Client: The target is methionyl-tRNA formyltransferase from Bacillota, possibly one domain of it: MRVIFMGTTPFSVVILQQLLDDGHEVVAVVTQPDRPFGRKRILKASPVKELALERGIDVLQPERIRDSVEDVLSYKPDLIMTCAYGQLVPRKILEAPKYLALNVHASLLPKYRGGAPMHWSIIKGEKETGVTLMRMDVGMDSGGMLSSRTVQIEDEDMMSDVEAKLMEVSKSLIHTDLPLYLDGKLDFVEQDPDQVTFAYTISREDEYIDFSRNVVDVYNHIRGLIS

The starting binder is this nanobody, numbered sequentially: QVKLQESGGGLVQPGGSLRLSCASSVPISSFNFLGWYRQAPGKQRELVAGIFRRGNTVYADSVKGRFTISRDDAKNTVFLQMNSLTTEDTAVYYCNAFKRTRYDESDYWGQGTQVTVSS

Structure prediction before any mutation:
């Protein structure tokens, strides 16, 4: 089976590593272009690109993936797996593989659709969160769900603690549940629209903490932004 | 019942320093977050500095680099070292302790201590 992986972040690397460890044939990765990093603004490859180069996997880094449809599809993927890639993927790409395109989303969908589910789960004071294996669709995190793993958000957890817990349970999500899907033993369950909530990417306004708010809100806002 | 008692306030000239103390009647290790808040006349009470049980600290932008929060668990006391004071730092300073568990979410306030920065 031929897999294309799409992802950019350290969290994405955990998913890619698990695919490789399970013996899946990752024929290419798609990741964001190299970006300036640190005080010296030196171009730095994404963690996904670094792992791909180490393993001899072809790397695609389109500025806009919609301009690279033929390049992506030339790899003839049977499955596309995405995790925190950072661009909207065209329907032509999502629907081309036999097993479609899946995404690992860092929330218990339908709650916290969007780009910052880990941050918002903590800021909103949630007691638990998780990862969901689901279908990629053109809508933001709106596709059918296959399975999930739950973690507890402890009262002292910061963003980095929650991220580490989600990374760990994502390994079993991929190792156990992806083969079940490929064997036809998991079916998509549509998200209940009445339960949908959003976790939009953290803006500059969101990074501002209004220290005049009540103590609970300030506490959760601070620990949701600390890494 | 949890009691918090602030001390160390007073009158100080601009550029001066003060050290505030907040003594707790119970172990401060039982709280998730300890904070110094301030309220100037006509303004809302705001967090100035906070410290988590794990030791992470946070500061309001207006005091960053001038104020330092610290804790001494053996003495059940949290401190605020205030350096390079300006008239804008004039306020009543309050100690707050926040506790959150599965079954309880409570915060506790001291009565406050006045800090006046004036020449």
């Amino acid at each position: 089976m031929r897999v294309i992986f799409m992802g950019t972040t350290p969290f994405s690397v955990v998913i890619l590593q698990q695919l490789l460890d399970d013996g899946h044939e990752v024929v290419a990765v798609v990741t964001q272009p190299d970006r300036p990093f640190g005080r010296k603004r030196i171009l730095k490859a994404s963690p996904v690109k670094e792992l791909a180069l180490e393993r001899g996997i072809d790397v695609l880094q389109p500025e806009r993936i919609r301009d690279s449809v033929e390049d992506v599809l030339s790899y003839k993927p049977d499955l596309i797996m995405t995790c925190a890639y950072g661009q909207l993927v065209p329907r032509k790409i999502l629907e081309a593989p036999k097993y479609l395109a899946l995404n690992v989303h860092a929330s218990l969908l339908p709650k916290y659709r969007g780009g910052a589910p880990m941050h918002w789960s903590i800021i909103k004071g949630e007691k638990e969160t998780g990862v969901t294996l689901m279908r990629m669709d053109v809508g933001m995190d709106s596709g059918g769900m296959l399975s999930s793993r739950t973690v507890q958000i402890e009262d002292e957890d910061m963003m980095s603690d929650v991220e580490a817990k989600l990374m760990e349970v994502s390994k079993s999500l991929i190792h156990t549940d992806l083969p079940l899907y490929l064997d036809g033993k998991l079916d998509f369950v549509e998200q209940d629209p009445d339960q949908v909530t959003f976790a939009y990417t953290i803006s500059r306004e969101d990074e501002y903490i209004d220290f005049s708010r009540n103590v609970v809100d300030v506490y959760n806002h601070i620990r949701g932004l600390i890494s | 019942q949890v009691k918090l008692q602030e001390s160390g306030g007073g009158l100080v000239q601009p550029g001066g320093s003060l050290r505030l103390s907040c003594a707790s009647s119970v172990p401060i290790s039982s709280f998730n977050f300890l904070g110094w808040y301030r309220q100037a006349p006509g303004k809302q009470r705001e967090l100035v500095a906070g410290i988590f049980r794990r030791g992470n600290t946070v500061y309001a932008d207006s005091v960053k680099g001038r104020f330092t929060i610290s804790r001494d668990d053996a003495k059940n006391t949290v401190f605020l070292q205030m350096n390079s004071l300006t008239t804008e730092d004039t306020a009543v300073y309050y100690c707050n302790a926040f506790k959150r568990t599965r079954y309880d979410e409570s915060d506790y306030w001291g009565q406050g201590t006045q800090v006046t920065v004036s020449s």

Consultant: All structures and binding outcomes here are computed, not measured.

Client: Is the mutant with N32→G and N96→K a better binder than the starting design, our baseline?

Consultant: No, it's predicted to be far poorer. N32 hydrogen-bonds to the target's E156 and rests against its Y219, while N96 only grazes its V215. Glycine gives up a contacting side chain, but the mutant has no reliable pose, so I can't divide the blame.

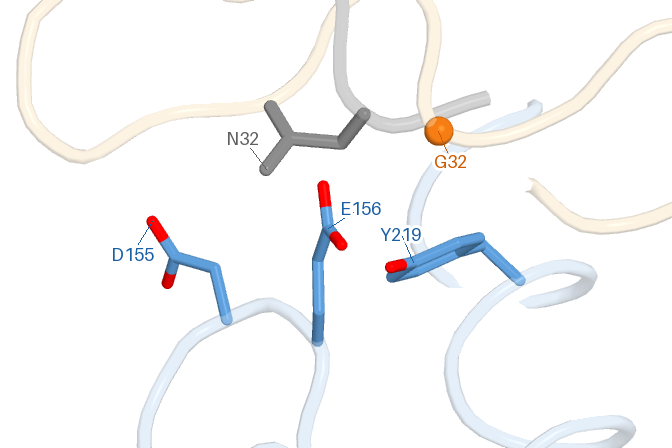
Binder edit N32→G, with the old side chain gray, the new residue orange, and target D155, E156 and Y219 blue. Only one of the repeated predictions is pictured each time, with dashes for its possible hydrogen bonds; only those that persist from model to model count as bonds in the text.

Client: True or false: S106→P makes the nanobody a weaker binder.

Consultant: True, predicted binding becomes much weaker. S106, in the CDR3 loop, has no lasting contact with the target, and the mutant's placement is uncertain. The contacts don't explain this loss.

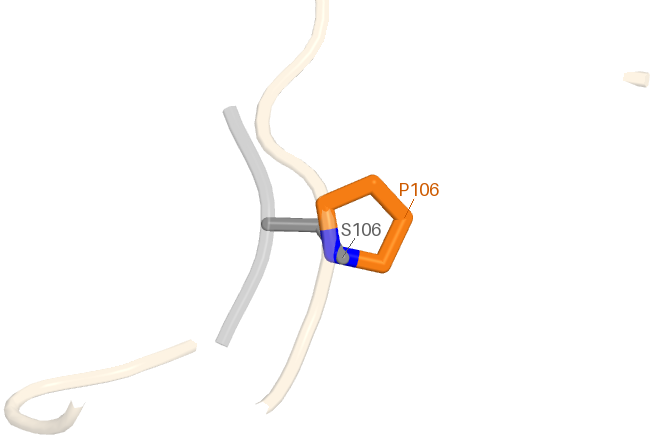
Binder edit S106→P, with no target residue near enough to draw.

Client: If the F52→I mutant were built, would it beat the baseline?

Consultant: Probably not; it's expected to fall far short. F52, in CDR2, lies against the target's M158, Y219, I222, R223 and I226, and no convincing complex emerges with isoleucine. The side chain is still hydrophobic, but branching next to the backbone may be the wrong shape for this patch.

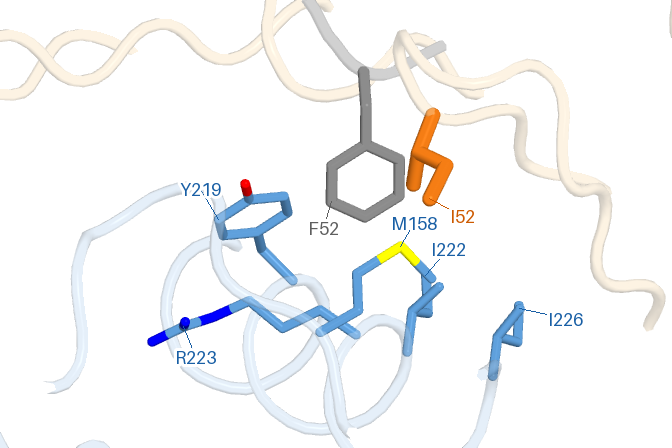
Binder edit F52→I beside target M158, Y219, I222, R223 and I226.

Client: Do F33→M and R54→E strengthen or weaken the complex?

Consultant: They greatly weaken it in the prediction, leaving no dependable pose. F33, in CDR1, touches the target's Y219 and I222. R54, in CDR2, forms a salt bridge with target D161 and a hydrogen bond to the backbone of E156. That acidic surface probably repels glutamate, though methionine may contribute to the loss.

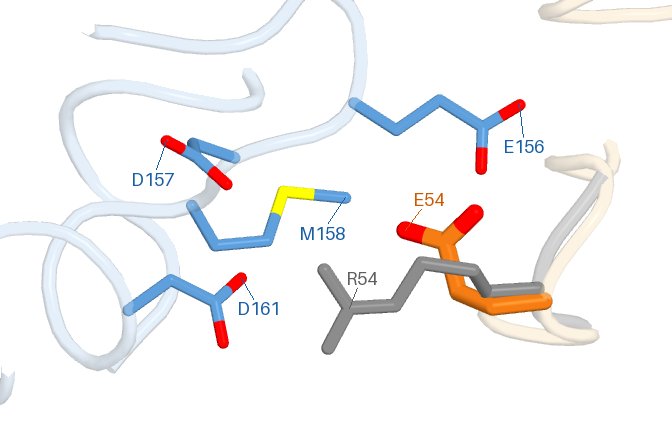
Binder edit R54→E beside target E156, D157, M158 and D161.

Client: Rank F98→Y with E105→V against the baseline: which binds more strongly?

Consultant: The baseline is predicted to. In CDR3, F98 covers the target's V215, V216 and Y219, and E105 also meets V216. Tyrosine's hydroxyl may suit this greasy surface poorly, but the edits come together and the mutant's contacts are uncertain.

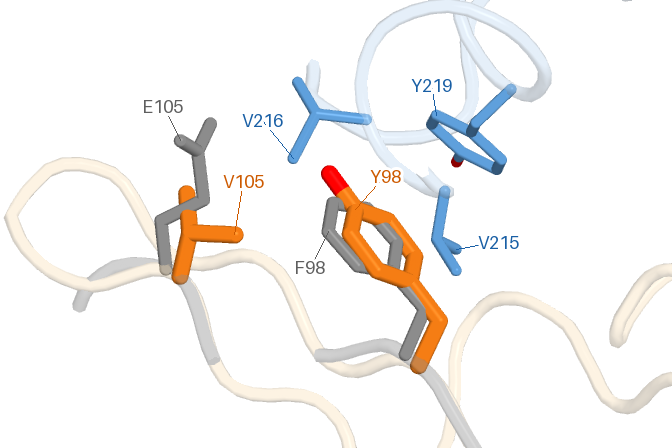
Binder edits F98→Y and E105→V beside target V215, V216 and Y219.

Client: What's the likely effect of R54→N with Y59→H?

Consultant: A large loss in predicted binding. Asparagine is neutral and cannot keep R54's salt bridge to target D161, whereas Y59 only brushes target F211. That points toward position 54, although without a trustworthy pose or separate edits it remains an inference.

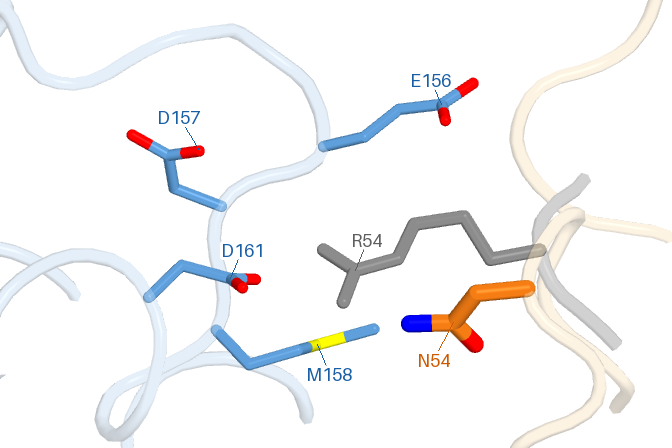
Binder edit R54→N beside target E156, D157, M158 and D161.

Client: Is the version with N32→D and R100→Y better than the baseline?

Consultant: No, it's a poorer binder in the prediction, with no settled pose. R100, in CDR3, sits near like charges on the target's K127 and R223, but also makes a salt bridge with its D155 and a hydrogen bond to N220. Tyrosine removes the attraction along with the repulsion, and aspartate at 32 may be repelled by target E156.

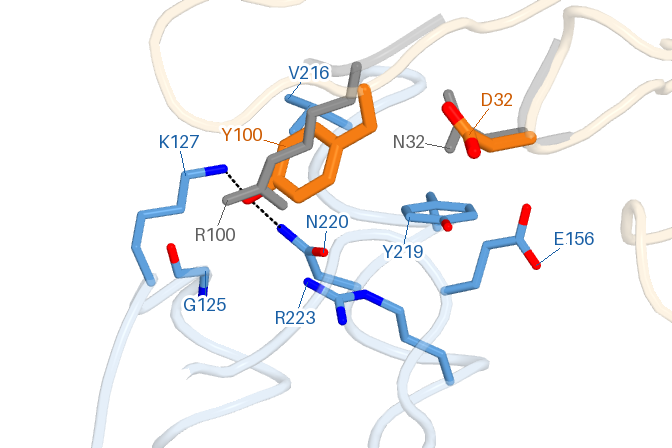
Binder edits R100→Y and N32→D among target residues including K127, E156, Y219, N220 and R223.

Client: True or false: F98→L with E105→S weakens binding.

Consultant: False, predicted binding becomes stronger, and this mutant becomes the baseline. L98 keeps the target's V215 and Y219, while both edited positions ease away from V216. Elsewhere, binder R100 meets target Y219 and binder R102 gains hydrogen bonds with target K127, though F33 loses target I222. Smaller side chains may let CDR3 settle differently, but neither edit can take the credit alone.

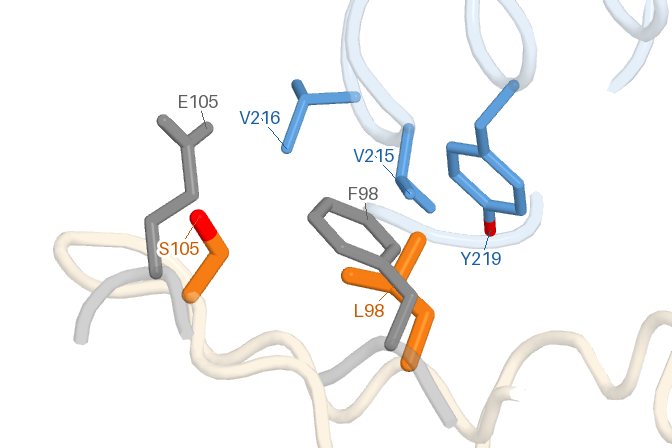
Binder edits F98→L and E105→S beside target V215, V216 and Y219.

Client: Would a mutant with F33→L beat this baseline?

Consultant: Probably not; it's predicted to fall short. Leucine touches the target's Y219 just as phenylalanine does, but binder N56 loses contact with target M158. The cost may therefore be indirect, through how CDR2 sits in this design. F33 stays.

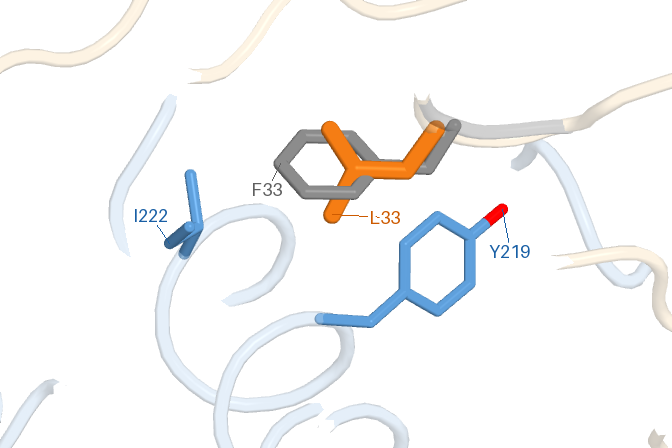
Binder edit F33→L beside target Y219 and I222.

Client: Do F52→L and S106→P strengthen or weaken the complex?

Consultant: They strengthen the modelled complex, and both carry forward. L52 holds the target's M158, Y219 and I222 but releases R223 and I226. Binder F33 gains target V215 and I222, and binder N32 gains target D155, although N32 and R54 lose their hydrogen bonds to target E156. Leucine branches farther out than isoleucine, which may fit better. P106 still makes no steady contact; proline hurt the starting design, and its own effect here is unknown.

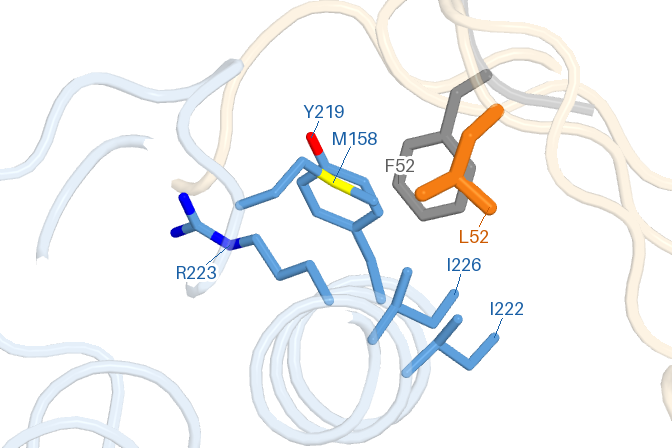
Binder edit F52→L beside target M158, Y219, I222, R223 and I226.

Client: Which binds more strongly, the L98→Y mutant or the baseline?

Consultant: The baseline, by a wide predicted margin. Both side chains reach the target's V215, V216 and Y219 here. Among other shifts, however, binder L52 loses target M158 and binder T101 loses its backbone hydrogen bond to target K127. The larger ring may displace the loops, outweighing a restored hydrogen bond from N32 to target E156.

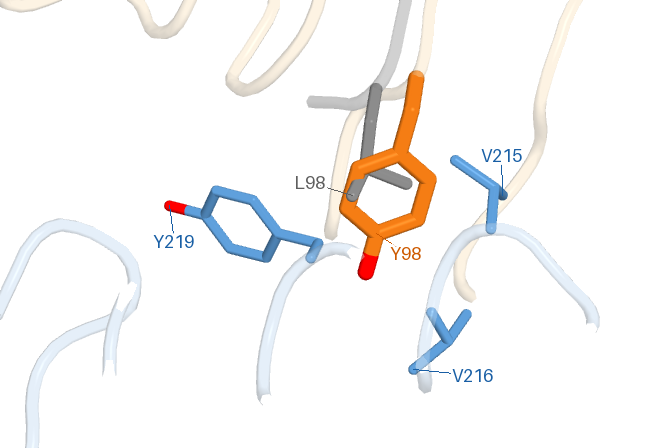
Binder edit L98→Y beside target V215, V216 and Y219.

Client: What's the likely effect of T101→S?

Consultant: A loss in binding is expected. T101, in CDR3, hydrogen-bonds to the target's K127 and D155 and nestles against D155 and Y219. Serine makes only a backbone hydrogen bond to D155, and binder N32, L52 and Y103 also shed contacts. Threonine's methyl group probably supplies packing and helps orient the hydroxyl.

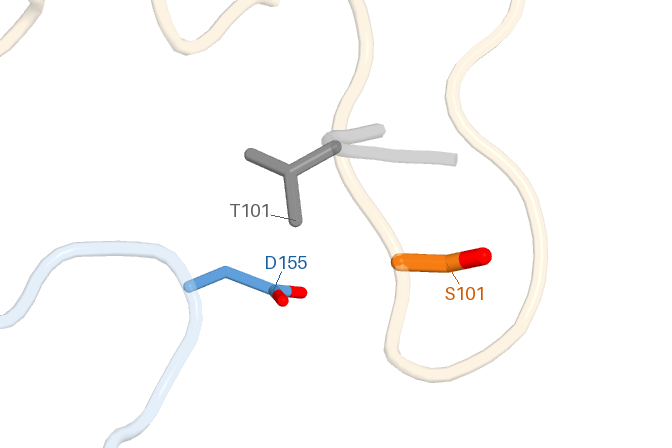
Binder edit T101→S beside target D155, with the old binder laid onto the new pose.

Client: Does F33→L make a better binder on the present baseline?

Consultant: Yes, it's predicted to be better, and it becomes the baseline. F33 touches the target's V215, Y219 and I222, whereas L33 keeps only Y219, and binder N32 loses target D155. Those contacts don't account for the gain. The same edit hurt before F52→L and S106→P arrived, so its value appears to depend on the rest of the binder.

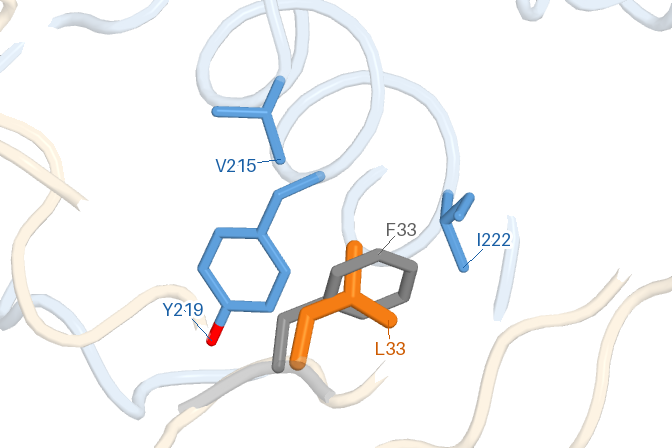
Binder edit F33→L beside target V215, Y219 and I222.

Client: True or false: R54→S with D107→Y gives a weaker binder.

Consultant: True, far weaker in the prediction. R54 leans on the target's M158 and pairs with its D161, while D107, in CDR3, touches its V215. The mutant can't be placed with confidence. Losing the salt bridge is a plausible cause, but a bulky tyrosine at 107 could also interfere.

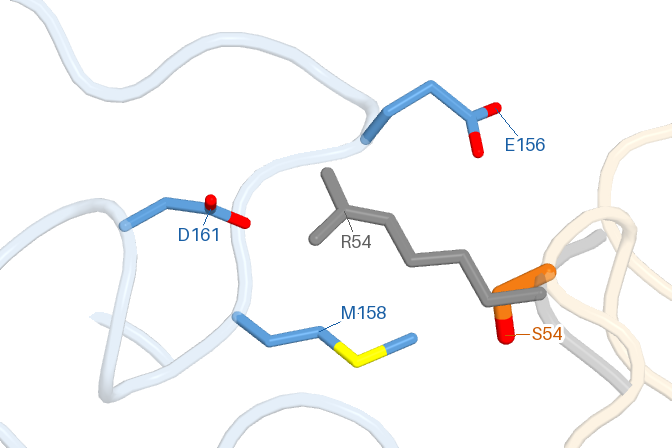
Binder edit R54→S beside target E156, M158 and D161.

Client: If built, would the mutant with L52→M and L98→F beat the baseline?

Consultant: Probably not; its computed binding falls far short. M52 keeps the target's Y219 but trades M158 and I222 for I226, while F98 touches V215 and Y219 as leucine does. The binder shifts: its framework L47 loses a backbone hydrogen bond with target F211, and its T101 loses a hydrogen bond to target K127. New contacts, including a salt bridge from binder R53 to target E156, apparently don't compensate. Either edit could drive the shift.

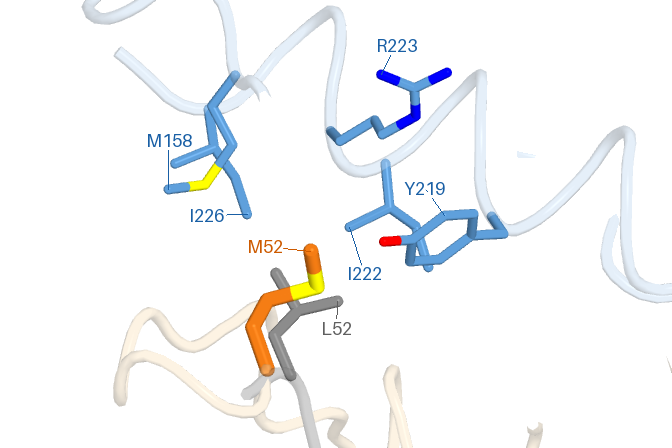
Binder edit L52→M beside target M158, Y219, I222, R223 and I226.

Client: Which design is best overall?

Consultant: The one carrying F33→L, F52→L, F98→L, E105→S and S106→P. It is predicted to bind far better than the start, with a confidently modelled interface: QVKLQESGGGLVQPGGSLRLSCASSVPISSFNLLGWYRQAPGKQRELVAGILRRGNTVYADSVKGRFTISRDDAKNTVFLQMNSLTTEDTAVYYCNALKRTRYDSPDYWGQGTQVTVSS

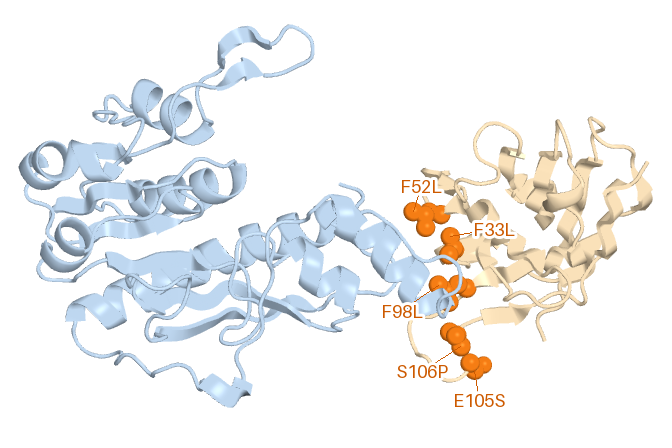
The final complex, with the target pale blue, the binder pale orange and side chains that differ from the start as orange spheres.

Client: What does this target want from a binder?

Consultant: The predictions favor medium-sized hydrophobic side chains against the helical surface formed by the target's V215, Y219 and I222. Leucines at binder positions 33, 52 and 98 all meet Y219, though leucine at 33 helps only in the background with L52 and P106. Beside them, binder L47, V58 and A60 gather around target F211, with L47 adding a backbone hydrogen bond.

Among the polar contacts, the predictions favor threonine at 101, bonding to the target's K127 and D155, and arginine at 54, facing its D161. Every mutant replacing R54 fares far worse, although each carries a second edit. Binder Y103 adds packing and a hydrogen bond to target D217, but no edit tests it.

They disfavor isoleucine at 52, tyrosine at 98 and serine at 101, as well as methionine at 52 paired with phenylalanine at 98. More contacts need not mean better predicted binding, and an edit that fails on one baseline can deserve another look once other positions change.